Designing a nanobody against an Acetobacterium kinase

The target is a kinase from Acetobacterium, or possibly one domain of it.

Target sequence: MALDQIKQFIESKEWPYRYTDVAELGSIDFEYLGVSYHVWEFMDDQYGVESNVKNIGKLEEFLGDYENDLIEIMKKWGE

Starting nanobody: EVQVVESGGGLVQPGGSLRLSCAASGFTFSDYNYLVGWYRQAPGNQHERVAIISRYGTTNYPDSVKGRFTISRDNAKNTGYLQMNSLKSEDTAVYYCAAILVRWGNTAYWGQGTQVTVSS

Predicted structure:
Amino acid sequence: MALDQIKQFIESKEWPYRYTDVAELGSIDFEYLGVSYHVWEFMDDQYGVESNVKNIGKLEEFLGDYENDLIEIMKKWGE
Amino acid sequence: EVQVVESGGGLVQPGGSLRLSCAASGFTFSDYNYLVGWYRQAPGNQHERVAIISRYGTTNYPDSVKGRFTISRDNAKNTGYLQMNSLKSEDTAVYYCAAILVRWGNTAYWGQGTQVTVSS
């Protein structure tokens, strides 16, 4: 399914999350240290995600190898 | 009321062609960022996407139909199309159109489906 790498990463951390599939476009909402985070896949000019993983106050677009890019950011979160 | 309705399904011999249509009402494709997608479901299987087209005309197809199926959209007619060529028995399924409002978790509006049967 879409966002499989991010879903597996979040599961490995045992963070609570909800995964939704809208016409094979994946959407993840999860919590870490009381903050709500989102990873919402889209297709427009190309596939990408909107996510506040990099900046809590802002949904930013990530294109290309976006699952790995977001995982690398989350790996740096205080563990 | 936001609706999409499929048409153009039927019985066709292997190697044949069909053109499916997806007529939208209650909204206009060009007013917002809508994708048009075609999906199919054979008995006992989950849905699979067979084509998607963005507002910019960017398309995506799985390998199983690439080169045989072509999605298009006519925003002036508020209609999406799926041209299916070189049909095979494994293409037999109910075909569904979806209009997908992109961003903010996406929202999909599904049609009721049209049957395509590929049999001699």

The site spans target strands and loops, taking in V22 to S27, W40 to D45, Y47, E50 and E61. Numbering is sequential along each chain, without an antibody scheme. All structures and outcomes here are computed, and none is measured. Each round edits the parent, the best design so far. The first parent is the starting nanobody, which cannot be placed reliably on the target.

1. A108->W, in the binder's CDR3, is predicted to impair binding. A methyl group becomes a bulky indole, but neither design has a dependable pose, so contacts cannot explain the loss. A108 stays.

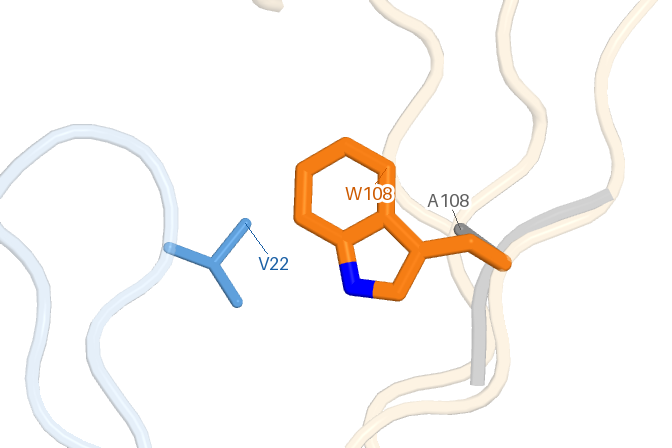
Binder edit A108->W near target V22, with the old binder laid onto the new pose, the old side chain gray, the new one orange and target residues blue. In every panel, a dashed line is a polar contact in that particular model; the description keeps to bonds found in a majority of the models.

2. For N106->G, also in CDR3, the predicted effect is negative. Glycine removes the amide side chain and frees the backbone, but the placement remains too uncertain to suggest a cause. The parent is unchanged.

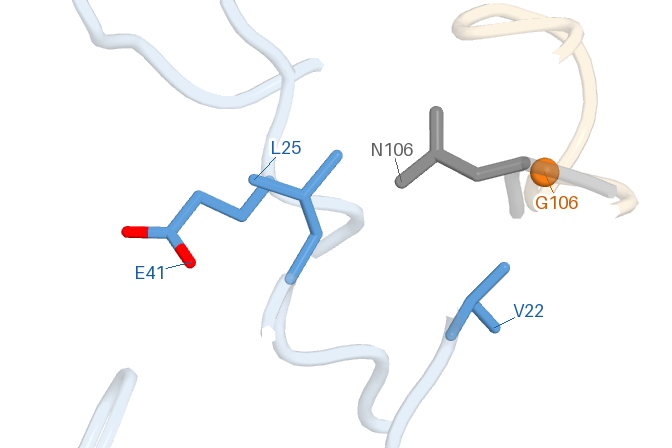
Binder edit N106->G with target V22, L25 and E41.

3. Y56->G in CDR2 and W104->G in CDR3 are together predicted to improve binding, and both enter the parent. A credible pose now appears, in which the G104 backbone hydrogen-bonds to target E50 while G56 makes no lasting contact. Shedding two aromatic side chains may relieve crowding or let the loops bend into place, though neither edit can take the credit alone.

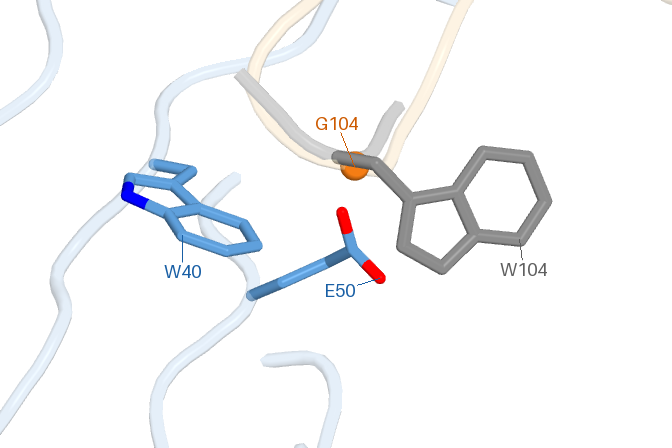
Binder edit W104->G with target W40 and E50.

4. R103->E in CDR3 is expected to hurt badly. In the parent, R103 lies against target F42 and E50 and forms salt bridges with target D44 and E61. With glutamate the pose becomes uncertain, probably because a negative charge now faces acidic neighbors. R103 is retained.

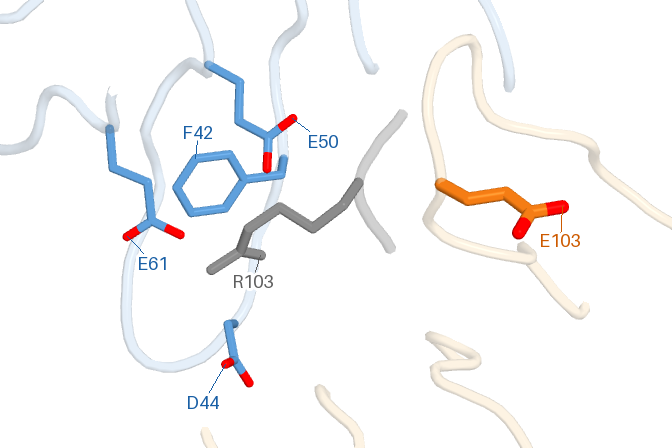
Binder edit R103->E with target F42, D44, E50 and E61.

5. N106->I is predicted to stabilize the complex and is carried forward. Asparagine touches target V22 and L25 and hydrogen-bonds to the E41 backbone. Isoleucine gives up that bond but nestles against all three residues and target W40. The added nonpolar contact appears to outweigh this and two losses elsewhere: binder N33's hydrogen bond to target D44, and binder T58's contact with target M43.

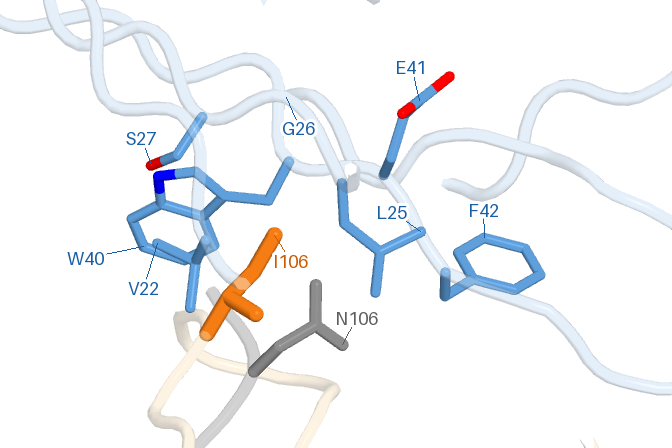
Binder edit N106->I with target V22, L25, W40 and E41.

6. The predicted effect of F29->L in CDR1 is strongly negative. F29 has no persistent contact with the target, yet the variant loses its defined pose. Interface contacts do not explain this, though the ring may support the loop from within. The parent keeps F29.

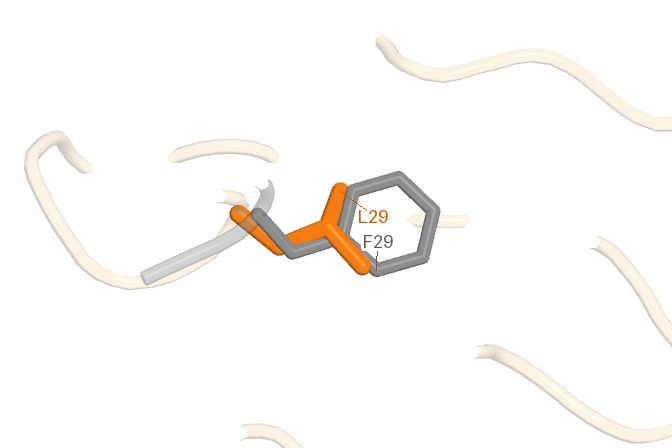
Binder edit F29->L, with no target residue close enough to draw.

7. I106->V is predicted to impair binding severely. Valine is only one carbon smaller, but the fit against target V22, L25, W40 and E41 gives way to an unreliable pose. Nonpolar character alone seems insufficient here, and I106 stays.

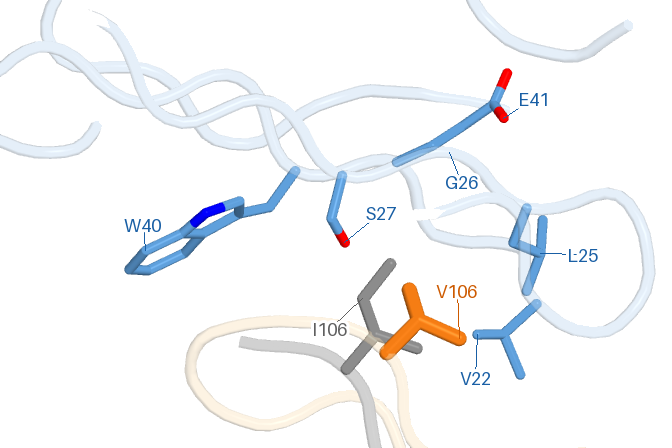
Binder edit I106->V with target V22, L25, W40 and E41.

8. R103->L is predicted to destabilize the complex greatly and is discarded. Leucine could in principle cover target F42, but it cannot form salt bridges with target D44 and E61, and no clear pose emerges. Read with round 4, this suggests that avoiding repulsion is not enough, and that arginine's charge and reach contribute.

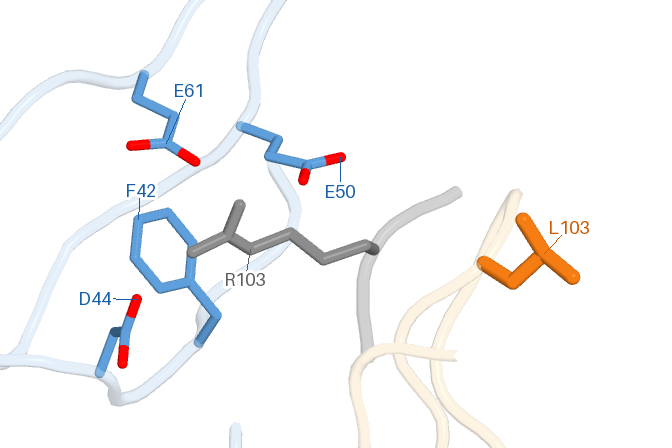
Binder edit R103->L with target F42, D44, E50 and E61.

9. With N60->A in CDR2, the predicted effect is about neutral. Asparagine rests against target Y47, whereas alanine only grazes it, so the amide's contact seems to add little. The parent retains N60.

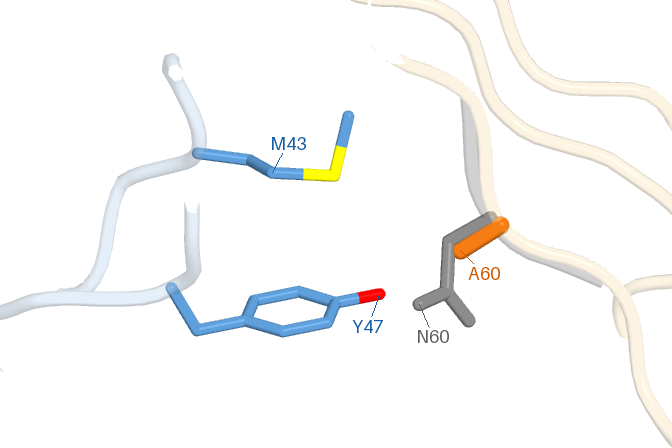
Binder edit N60->A with target M43 and Y47.

10. T107->E and A108->I, both in CDR3, are expected to hurt greatly. In the parent, both positions brush target V22, and A108 also brushes target A23. The variant has no trustworthy placement. Added charge, added bulk or both could be responsible, and neither edit is kept.

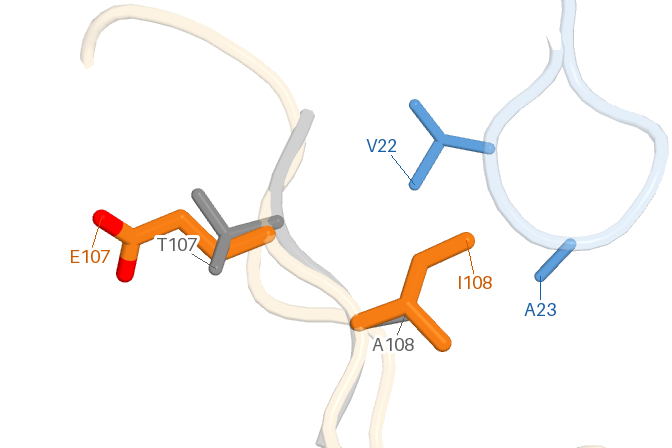
Binder edits T107->E and A108->I near target V22 and A23, with the variant laid onto the parent's pose.

11. N60->D is expected to help, and it joins the parent. Where asparagine simply touches target Y47, aspartate makes a hydrogen bond to it. A carboxylate is a good acceptor for a tyrosine hydroxyl, which may explain why it gains something that neither asparagine nor alanine provides.

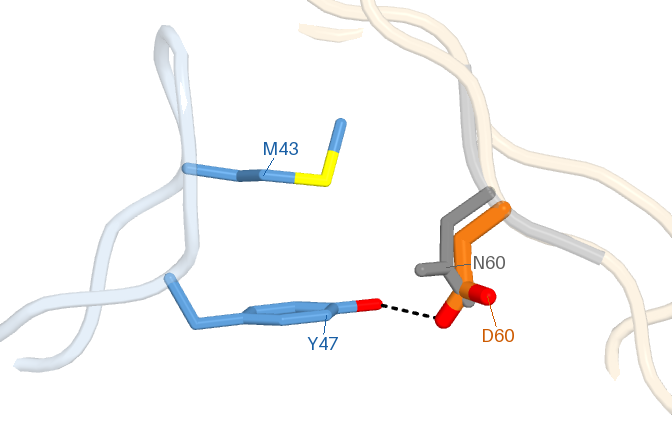
Binder edit N60->D with target M43 and Y47.

12. I106->N, a return to the starting residue, is predicted to impair binding. The hydrogen bond to the target E41 backbone returns, but contact with target W40 goes. Elsewhere, binder N33 and R103 gain contacts with target D44, binder I52 leaves target M43, and binder T58 trades its bond to the target D44 backbone for contact with M43. As in round 5, reaching W40 seems worth more than the polar bond, although the wider shifts may contribute. I106 remains.

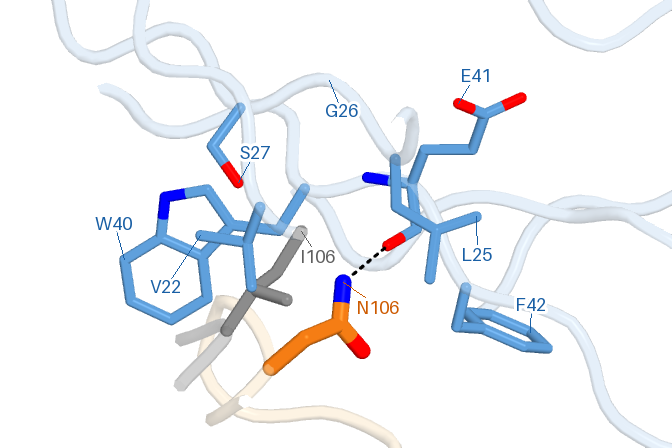
Binder edit I106->N with target V22, L25, W40 and E41.

13. For Y32->G in CDR1, the predicted effect is positive, and the variant becomes the parent. Neither residue holds a steady contact with the target, so the interface offers no direct explanation. An effect on loop shape is one possibility.

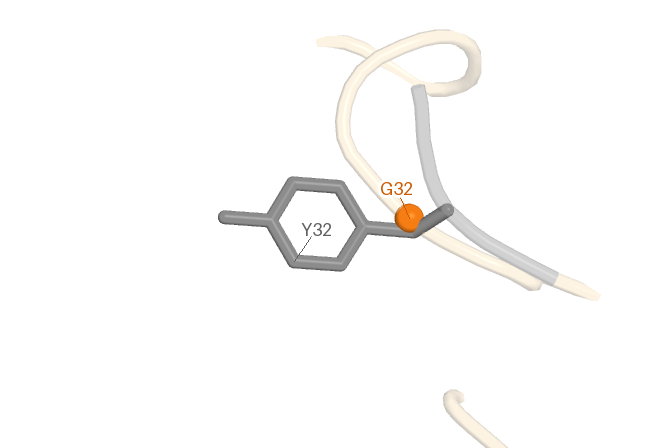
Binder edit Y32->G, with no target residue close enough to draw.

14. I52->F with T58->R, both in CDR2, is predicted to destabilize the complex severely. In the parent, I52 sits against target M43, while T58 hydrogen-bonds to the target D44 backbone and touches D45. With the two larger side chains, the pose is no longer reliable. Crowding is plausible, but it cannot be assigned to either edit, and both are dropped.

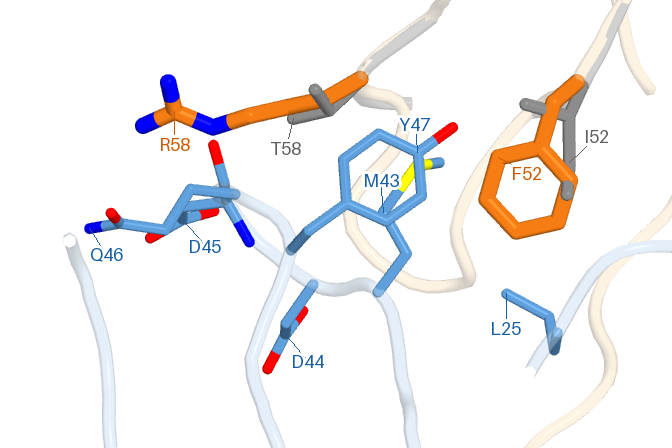
Binder edits I52->F and T58->R near target M43, D44 and D45, with the variant laid onto the parent's pose.

15. I52->V together with R103->T is expected to hurt. Valine preserves the contact with target M43. Threonine, however, only skims target E50, losing arginine's contact with target F42 and its salt bridge to E61, which makes it the likelier cause. Binder R55 gains a salt bridge to target D44, but binder Y39, R49 and I106 lose contacts with target E24, A23 and W40, respectively. The parent stands.

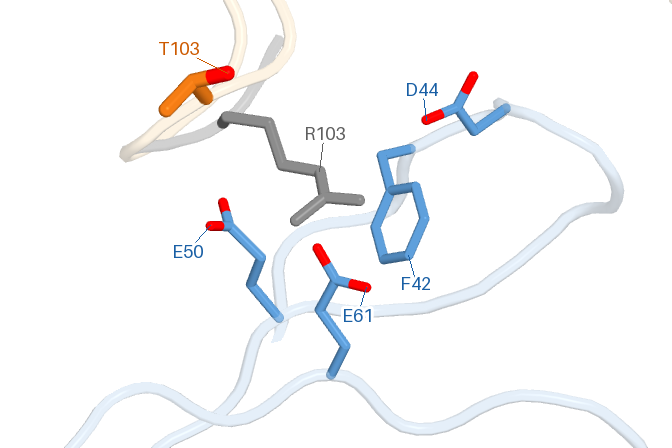
Binder edit R103->T with target F42, D44, E50 and E61.

16. I106->D has a strongly negative predicted effect and is set aside. Isoleucine's contacts with target V22, L25, W40 and E41 give way to an uncertain placement. Burying a carboxylate among nonpolar side chains, next to a glutamate, is probably costly.

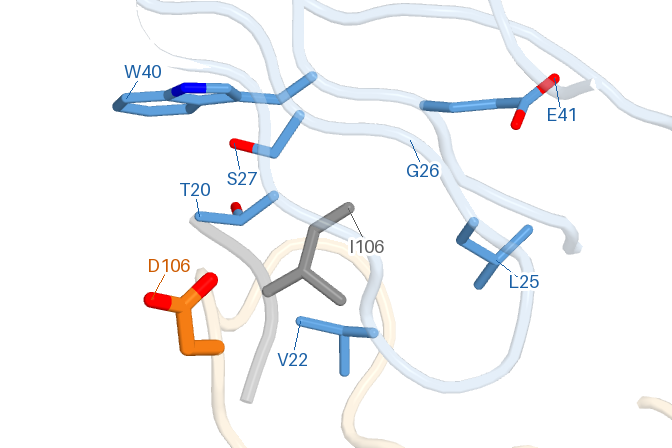
Binder edit I106->D with target V22, L25, W40 and E41.

17. L35->D in CDR1 is predicted to impair binding greatly. Leucine presses against target M43, whereas aspartate makes only glancing contact with target L25 and M43. Binder T58 also loses its bond to the target D44 backbone. The methionine appears to need a nonpolar partner, and L35 stays.

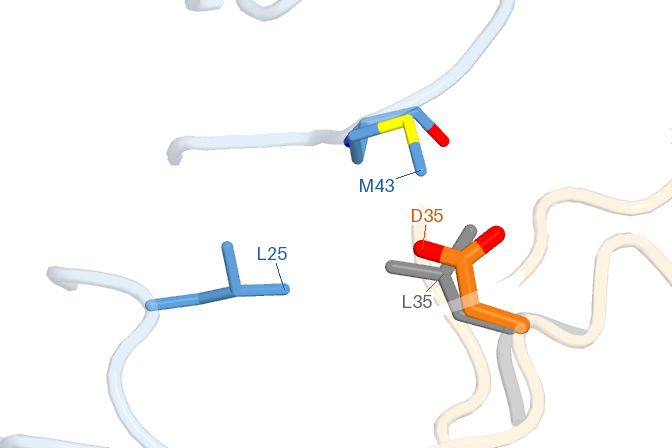
Binder edit L35->D with target L25 and M43.

18. D60->R and R103->D together are expected to hurt severely. These charge reversals remove both the aspartate that bonds to target Y47 and the arginine that pairs with target E61, leaving no convincing pose. Round 4 suggests that an acid at binder position 103 could suffice for the loss, so the effect of R60 is unknown. Neither edit is adopted.

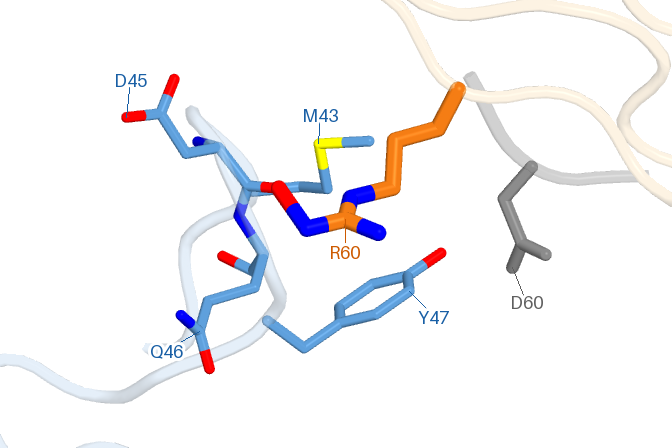
Binder edit D60->R with target M43, D45, Q46 and Y47.

19. S54->I in CDR2 is predicted to destabilize the complex sharply. Serine fits against target M43 and D44 and hydrogen-bonds to the D44 backbone. Isoleucine is bulkier and lacks the hydroxyl, and either difference may explain why the variant cannot be placed with confidence. S54 is kept.

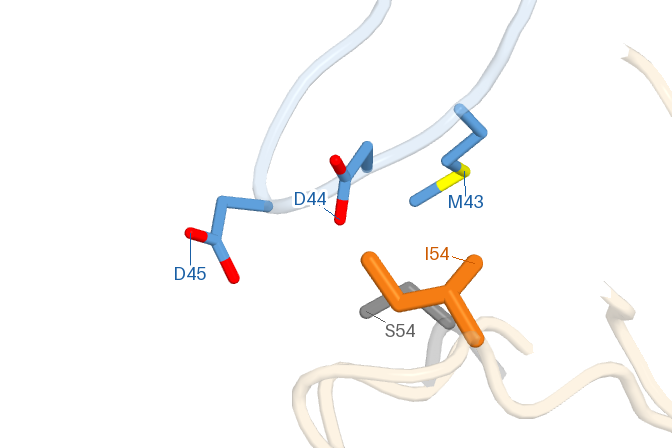
Binder edit S54->I with target M43, D44 and D45.

The best design is the parent from round 13, carrying Y32->G, Y56->G, N60->D, W104->G and N106->I. It is predicted to bind far better than the start, with a confidently modelled interface.

Final nanobody: EVQVVESGGGLVQPGGSLRLSCAASGFTFSDGNYLVGWYRQAPGNQHERVAIISRGGTTDYPDSVKGRFTISRDNAKNTGYLQMNSLKSEDTAVYYCAAILVRGGITAYWGQGTQVTVSS

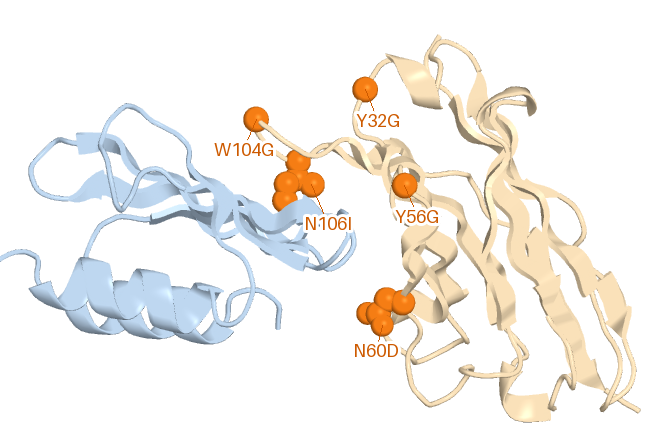
The whole final complex, with the target pale blue, the binder pale orange and side chains that differ from the start as orange spheres.

Against this target, the predictions favor a CDR3 with a long, positive side chain at 103 and a well-fitted nonpolar one at 106. R103 lies along target F42 and E50 and pairs with E61, while I106 meets target V22, L25, W40 and E41. Between them, the G104 backbone bonds to target E50. Glycine is also favored at binder position 32, and at 56 in combination with 104.

Around target M43, the predictions favor the binder's nonpolar L35 and I52, with small hydroxyl residues, S54 and T58, bonding to the target D44 backbone. Binder D60 supplies an acceptor for target Y47. Other contacts are modelled but untested by edits: binder V102 meets target F42, binder I100 and framework W110 meet target A23, and framework Y39 and R49 engage target A23 and E24.

The predictions disfavor replacing binder R103 or I106, even with valine at 106, as well as putting aspartate at 35 or isoleucine at 54. Larger residues fare poorly at 108 and in the pairs at 52 and 58 and at 107 and 108. They also favor keeping F29, although it makes no steady contact with the target.